# Fitting a minibinder to an iron-sulfur cluster assembly protein

A phenylalanine juts from a loop of the target, beside two helices bearing tyrosines, another phenylalanine and several charged side chains. This site belongs to an iron-sulfur cluster assembly protein from Fervidibacillus, possibly one domain of it, and the binder is a helical protein of 82 residues.

Target: MKIIERCYEELKYVFDPELAVNIVDLGLIDHIDLTDDHSVTVTMNVLEHTKKDDIACLVKGVKYALRFVDGIEKVKVNIVSNPSWTPERMNEQMKKQLIG

Starting binder: NKRRISDGEAARIAARLKEISERGLSYKESQAEVTRLIEGAGLDDASIINVIQQAKANGVSKRVVHHVVLLIPESAVDALNQ

This is the structural model for those sequences.
């Protein structure tokens, strides 16, 4: 399994505090970059109106989760707001559970 | 006035975390149980880190360990990643 695929599997243990849905299924992860120095950078959205304290909790969760992927020693998280998150970014099963 | 605990006390708390991880609780239920246990123990950050390390060594589920990680400052999480 590729390192990036391992990252997505570990990120399923990180949950949005309001919806109690993991951030992968919620579609918050934009992409993950791997660098030569055993570092990864996770670029992700947060849900609209996510409070600063909740953003900090998400960052802590991501950093901790990816510590256990072999070959990763450092984790950086970039929070982006453009493009904005929409419900269409969720996988089909999760979208049905939350919206409809 | 948070307290520092011995390795033996940390192992006992980790055993309680293992019991929680084996109960088949929902995400919110397990979060509440872990928060009650850890915050009720009144631990300093170094003691919580010891509990996290003991929990990992004793097979506590990743979800439950993550609940504990969310209760310490980000600077302590960075120390765990080293």
């Amino acid at each position: 399994m590729k390192i990036i695929e391992r990252c997505y599997e570990e990120l399923k243990y990180v949950f949005d505090p309001e919806l109690a849905v993991n951030i992968v299924d919620l579609g918050l992860i934009d992409h993950i970059d791997l660098t030569d120095d055993h570092s990864v950078t996770v670029t992700m959205n947060v849900l609209e109106h996510t409070k600063k304290d909740d953003i900090a909790c998400l960052v802590k969760g991501v950093k901790y989760a990816l510590r256990f992927v072999d070959g990763i020693e450092k984790v950086k998280v970039n929070i982006v707001s453009n493009p904005s998150w929409t419900p269409e970014r969720m996988n089909e099963q999760m979208k049905k559970q939350l919206i409809g | 006035n948070k307290r520092r605990i011995s390795d033996g006390e940390a192992a006992r708390i980790a055993a309680r975390l293992k019991e929680i991880s084996e109960r088949g609780l929902s995400y919110k239920e397990s979060q509440a149980e872990v928060t009650r246990l850890i915050e009720g123990a009144g631990l300093d950050d170094a003691s919580i880190i010891n509990v996290i390390q003991q929990a990992k060594a004793n097979g506590v589920s990743k979800r439950v360990v993550h609940h504990v990680v969310l209760l310490i400052p980000e600077s302590a999480v960075d120390a765990l990643n080293q």

Every structure and every effect on binding described here comes from computation, not measurement. Each mutant is made from, and compared with, the best design so far, called the incumbent.

## V65W/E74Q

Q: The binder's Val65, in helix 4, touches the target's Tyr64, while Glu74, in helix 5, meets target Lys60 and forms a salt bridge with Lys63. What does V65W/E74Q do?

A: It is predicted to strengthen binding and becomes the incumbent. The binder shifts, and Trp65 spans the target's Tyr13, Tyr64, Ala65 and Phe68. Gln74 stays against Lys60 without the salt bridge. A broad ring probably suits this aromatic patch, though neither edit is tested alone.

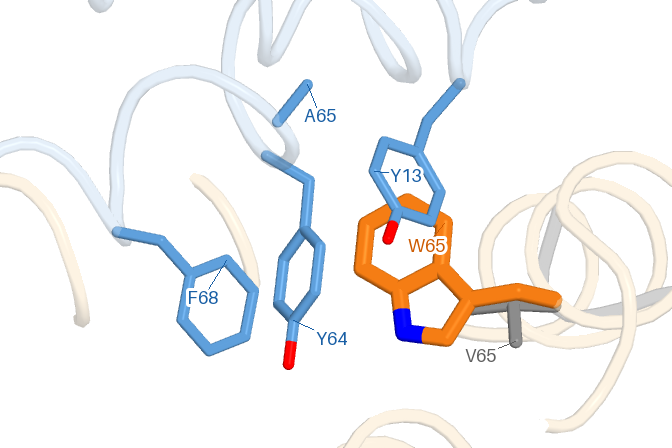
V65W near target Tyr13, Tyr64, Ala65 and Phe68, with the old binder laid onto the new pose (old side chain gray, new orange, target residues blue). In every panel, a dashed line is a polar contact in that particular model; only those that persist from model to model count as bonds in the text.

## K56R/R63I

Q: Binder Lys56, in helix 3, now pairs with target Glu10 and leans on Tyr13, and Arg63, in helix 4, lies against target Phe15. How does K56R/R63I fare?

A: It scores far below the incumbent, with no reliable placement on the target. Arginine preserves the charge at 56, so suspicion falls on isoleucine, whose early branch may fit the helix poorly.

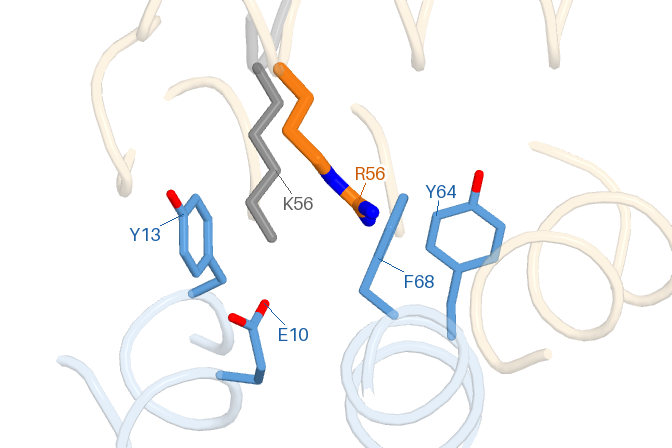
K56R laid onto the earlier pose, with target Glu10, Tyr13, Tyr64 and Phe68.

## W65K/H66F

Q: Binder Trp65 covers the aromatic patch, and its neighbor His66 touches target Val14 and Phe15 while hydrogen bonding to the backbone of Tyr13 and Phe15. What follows from W65K/H66F?

A: The pair is predicted to impair binding severely, leaving the binder's position uncertain. Lysine brings charge to a largely nonpolar patch, and phenylalanine cannot make histidine's hydrogen bonds. Either could be responsible.

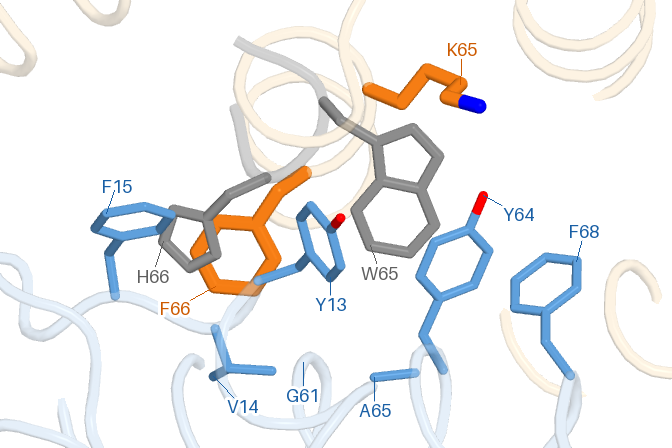
H66F and W65K beside target Tyr13, Val14, Phe15, Gly61, Tyr64, Ala65 and Phe68.

## K56R/K62P

Q: Binder Lys56 meets target Glu10 and Tyr13, and Lys62, at the start of helix 4, rests against target Lys12, Tyr13 and Phe15. What about K56R/K62P?

A: This mutant scores above the incumbent and replaces it. In a shifted pose, Arg56 keeps its contacts and adds a hydrogen bond to Tyr13, while Pro62 sits against Tyr13 and Phe15. Proline suits a helix's first turn and removes a positive charge near Lys12, so both edits may contribute. Arg56 is evidently acceptable here, which further implicates R63I in the earlier loss.

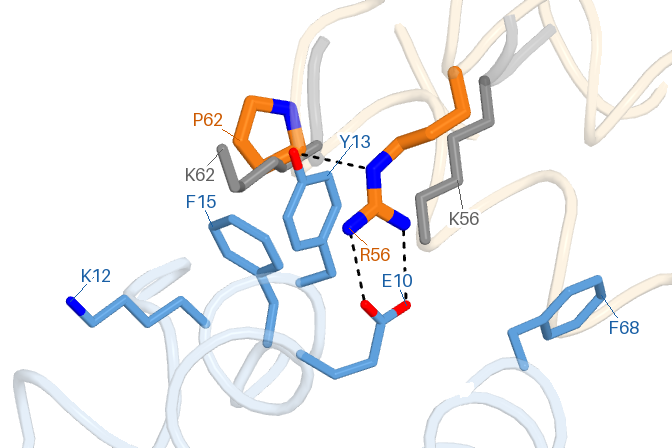
K62P and K56R with target Glu10, Lys12, Tyr13, Phe15 and Phe68.

## P62I/Q82Y

Q: Binder Pro62 contacts target Tyr13 and Phe15, and the terminal Gln82 only grazes target Arg67. Where does P62I/Q82Y rank?

A: It scores far below the incumbent, and no dependable complex emerges. Losing proline's rigidity may unsettle the start of helix 4, but the tyrosine cannot be cleared.

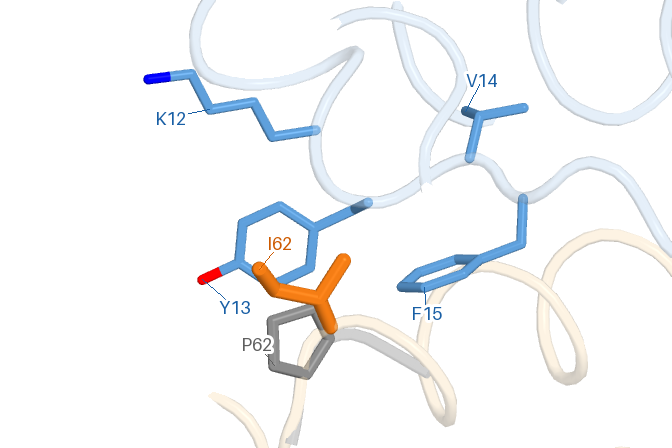
P62I laid onto the earlier pose, near target Lys12, Tyr13, Val14 and Phe15.

## Y27I/P73F

Q: Binder Tyr27, in helix 2, lies on target Pro17 and Ala20, while Pro73, in the loop before helix 5, just brushes target Tyr64. What comes of Y27I/P73F?

A: Binding is predicted to weaken sharply, and the pose becomes unreliable. Isoleucine may be too short to reach the target's loop, or phenylalanine may disturb the binder's own turn.

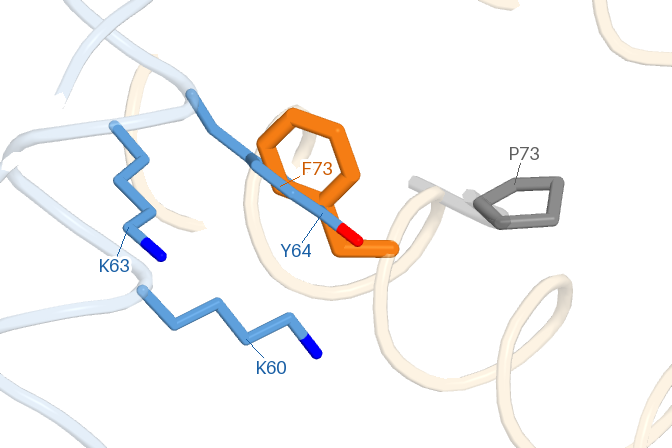
P73F laid onto the earlier pose, near target Lys60, Lys63 and Tyr64.

## P62L/P73L

Q: Binder Pro62 adjoins target Tyr13 and Phe15, and Pro73 skims Tyr64. How does P62L/P73L compare?

A: It scores far below the incumbent and finds no settled position. Both prolines may help shape the backbone, which extra nonpolar surface would not make up for.

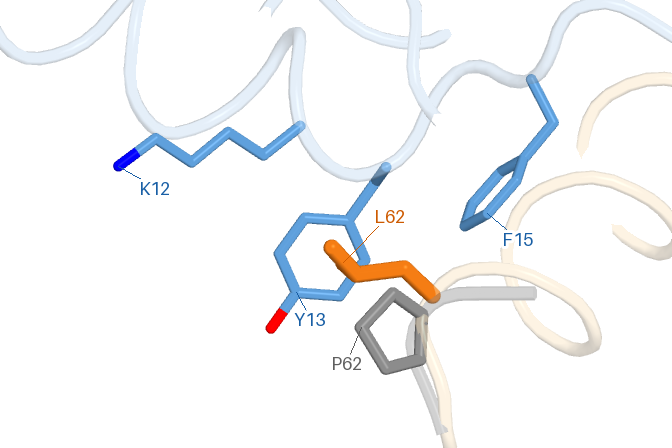
P62L laid onto the earlier pose, beside target Lys12, Tyr13 and Phe15.

## I52F/I72F

Q: Binder Ile52, in helix 3, touches target Phe68, and the loop residue Ile72 touches Tyr64 and Phe68. What is the effect of I52F/I72F?

A: These edits are predicted to impair binding greatly. Phe52 reaches Tyr64 and Phe68, while Phe72 keeps Tyr64, loses Phe68 and makes a backbone hydrogen bond to Lys60. The binder moves, and its Gln74 loses a hydrogen bond to Tyr64. The added rings may crowd an area already rich in aromatics.

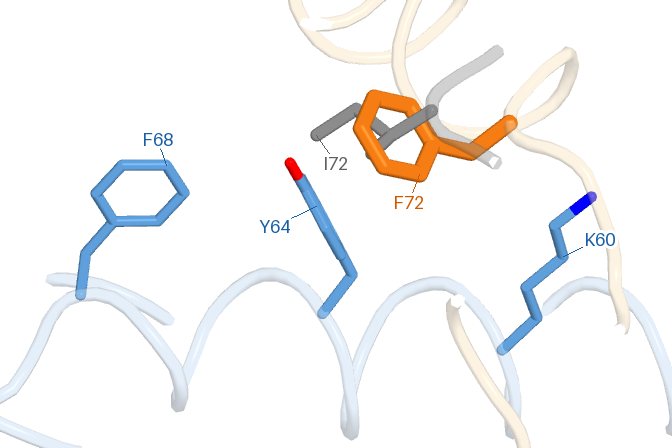
I72F with target Lys60, Tyr64 and Phe68.

## R63M

Q: Binder Arg63 lies along target Phe15. What happens with R63M alone?

A: It is predicted to improve binding, and this mutant is the new incumbent. Met63 retains Phe15 and also reaches Ala20. Methionine is unbranched and flexible like arginine but uncharged, which probably suits these nonpolar loop residues.

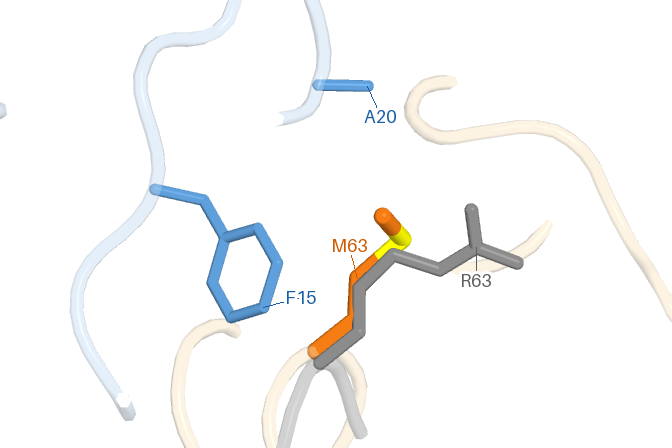
R63M beside target Phe15 and Ala20.

## H66N

Q: Binder His66 touches target Val14 and Phe15 and hydrogen bonds to the Phe15 backbone. What does H66N change?

A: The mutant scores below the incumbent. Asn66 preserves the hydrogen bond and the Phe15 contact but misses Val14, and binder Met63 loses Ala20. Histidine therefore seems to matter for its shape as well as its polarity.

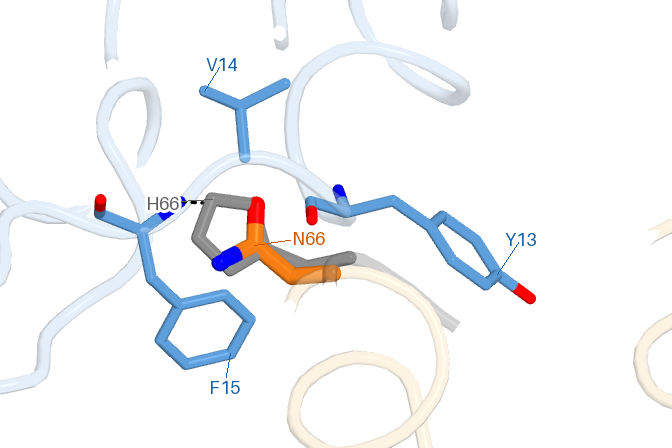
H66N with target Tyr13, Val14 and Phe15.

## L70Y/L80A

Q: Binder Leu70, in helix 4, rests on target Lys60, and Leu80, in the tail, rests on Arg67 and Phe68. Backbone hydrogen bonds also link them to Lys60 and Arg67, respectively. How does L70Y/L80A do?

A: It is predicted to weaken binding considerably. Both backbone bonds survive a shift in pose, and Tyr70 gains a hydrogen bond to Asp54 and contact with Cys57. Ala80 touches Tyr64 but no longer covers Arg67 and Phe68. The new polar contact apparently cannot offset the lost packing.

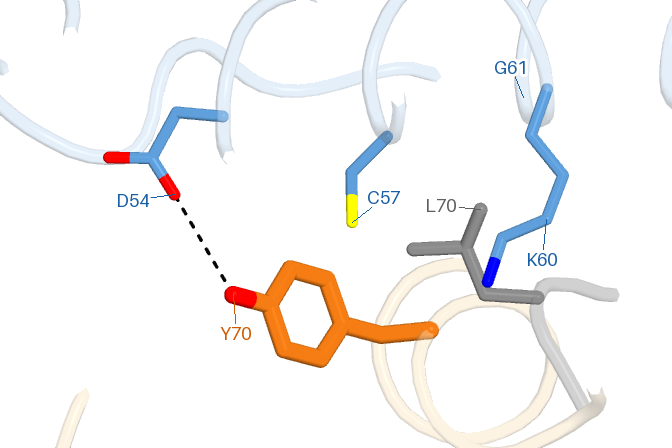
L70Y near target Asp54, Cys57, Lys60 and Gly61.

## M63L/P73W

Q: Binder Met63 bridges target Phe15 and Ala20, and Pro73 sits at the fringe of Tyr64. What results from M63L/P73W?

A: The mutant scores far below the incumbent, without a trustworthy pose. Branched leucine may lack methionine's reach, or tryptophan may be too bulky for the turn.

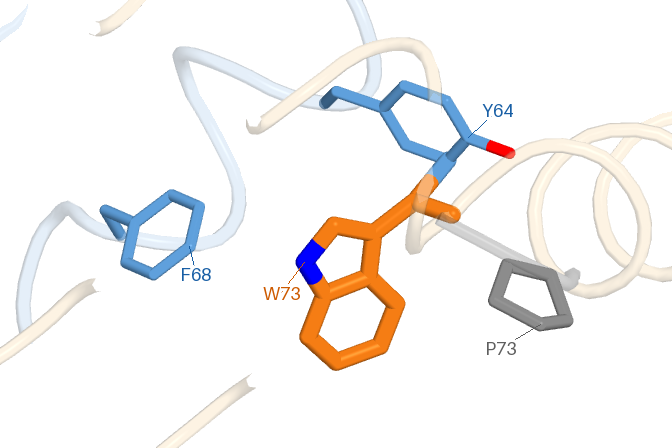
P73W near target Tyr64 and Phe68.

## P73H

Q: Binder Pro73 makes only glancing contact with target Tyr64. What does P73H do by itself?

A: It scores about level with the incumbent, which stays. His73 has no lasting contact with the target, and contacts elsewhere are both gained and lost. Proline is thus dispensable here. The earlier losses may reflect nonpolar replacements at 73, or their partner edits.

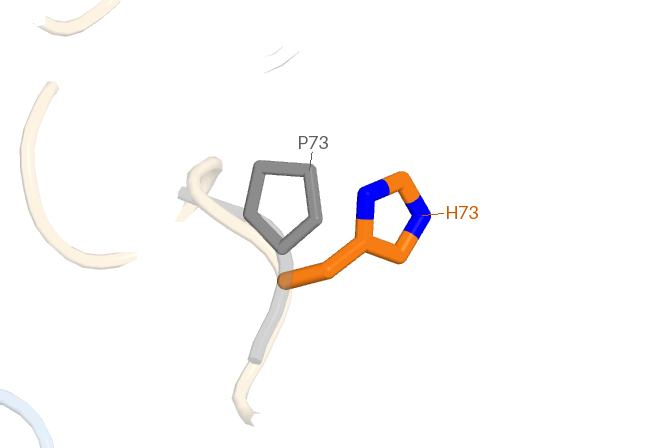
P73H with the old binder laid onto the new pose, and no target residue close enough to draw.

## R56M/P73V

Q: Binder Arg56 forms a salt bridge with target Glu10 and both touches and hydrogen bonds to Tyr13, while Pro73 hardly meets Tyr64. What about R56M/P73V?

A: A steep weakening of binding is predicted, with no clear docking position. Methionine gives up the charge and hydrogen bonding of arginine, a plausible cause, although valine may share the blame.

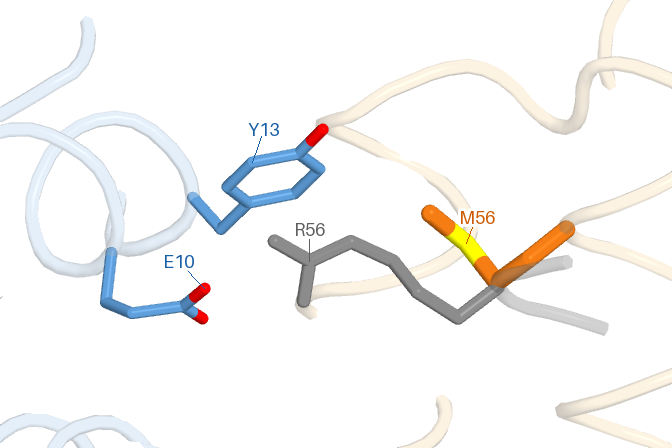
R56M beside target Glu10 and Tyr13.

## L70S/L80I

Q: Binder Leu70 lies against target Lys60, and Leu80 against Arg67 and Phe68. Where does L70S/L80I land?

A: It scores below the incumbent. Ser70 keeps only the backbone bond to Lys60. Ile80 still holds Arg67 but trades Phe68 for Tyr64, and the shifted pose brings binder Arg56 near the like-charged target Arg6. Reduced packing and repulsion may both play a part.

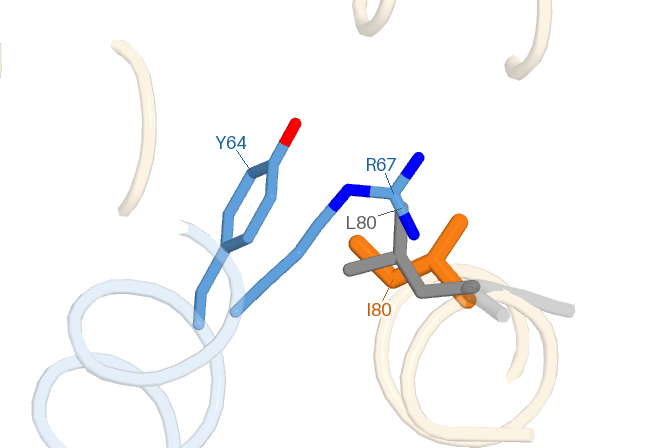
L80I near target Tyr64 and Arg67, with the old binder laid onto the new pose.

## M63Y/L70K

Q: Binder Met63 contacts target Phe15 and Ala20, and Leu70 contacts Lys60. What is the outcome of M63Y/L70K?

A: It is predicted to impair binding heavily, and the binder cannot be placed with assurance. Tyrosine may be too rigid and wide for position 63, and lysine at 70 may repel Lys60.

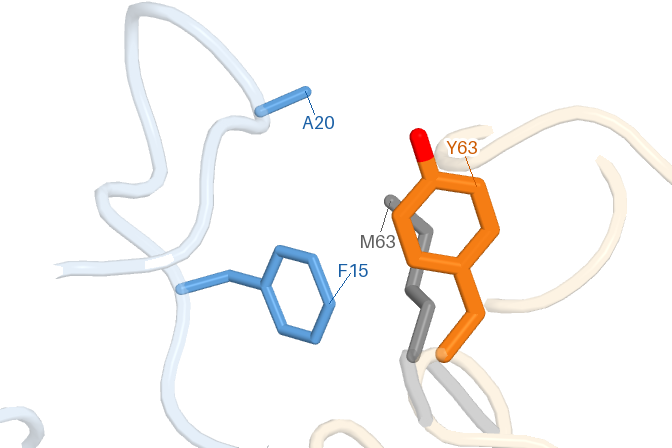
M63Y beside target Phe15 and Ala20.

## The resulting design

The best design carries K56R/K62P/R63M/V65W/E74Q. It scores far above the starting binder, and its interface is predicted with confidence.

Final binder: NKRRISDGEAARIAARLKEISERGLSYKESQAEVTRLIEGAGLDDASIINVIQQARANGVSPMVWHHVVLLIPQSAVDALNQ

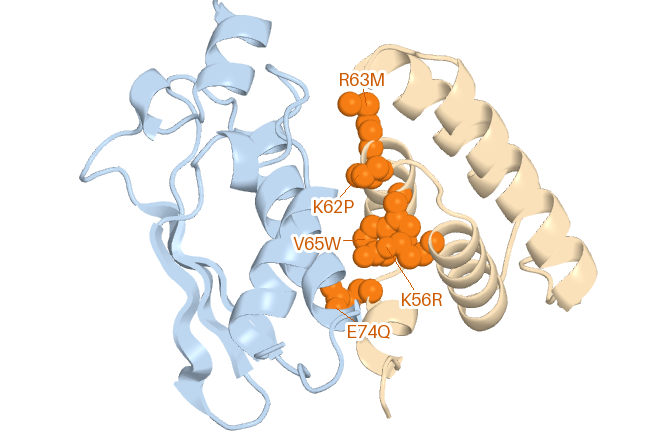
The final complex, with the target pale blue, the binder pale orange and side chains that differ from the start as orange spheres.

## What this target wants

The predictions favor a helix 4 that covers both the target's Phe15 loop and its aromatic patch. Along the loop, they prefer compact proline at binder position 62, flexible, nonpolar methionine at 63, and histidine at 66, which combines packing with a hydrogen bond to the target backbone. Tryptophan at 65 covers target Tyr13, Ala65 and Phe68.

Around this core, the favored design has positively charged Arg56 facing target Glu10 and Tyr13, Tyr27 against Pro17 and Ala20, and Gln74 hydrogen bonding to Tyr64. Medium-sized aliphatic residues at binder positions 52, 69, 70, 72, 77 and 80 line target Lys60, Tyr64, Arg67 and Phe68.

The predictions argue against asparagine at 66. They also disfavor branched or aromatic residues at 63, larger aliphatics at 62, charge at 65, loss of charge at 56, added rings at 52 and 72, nonpolar substitutions at 73, and replacing the leucines at 70 and 80. These latter cautions are less certain, because each rests on paired edits.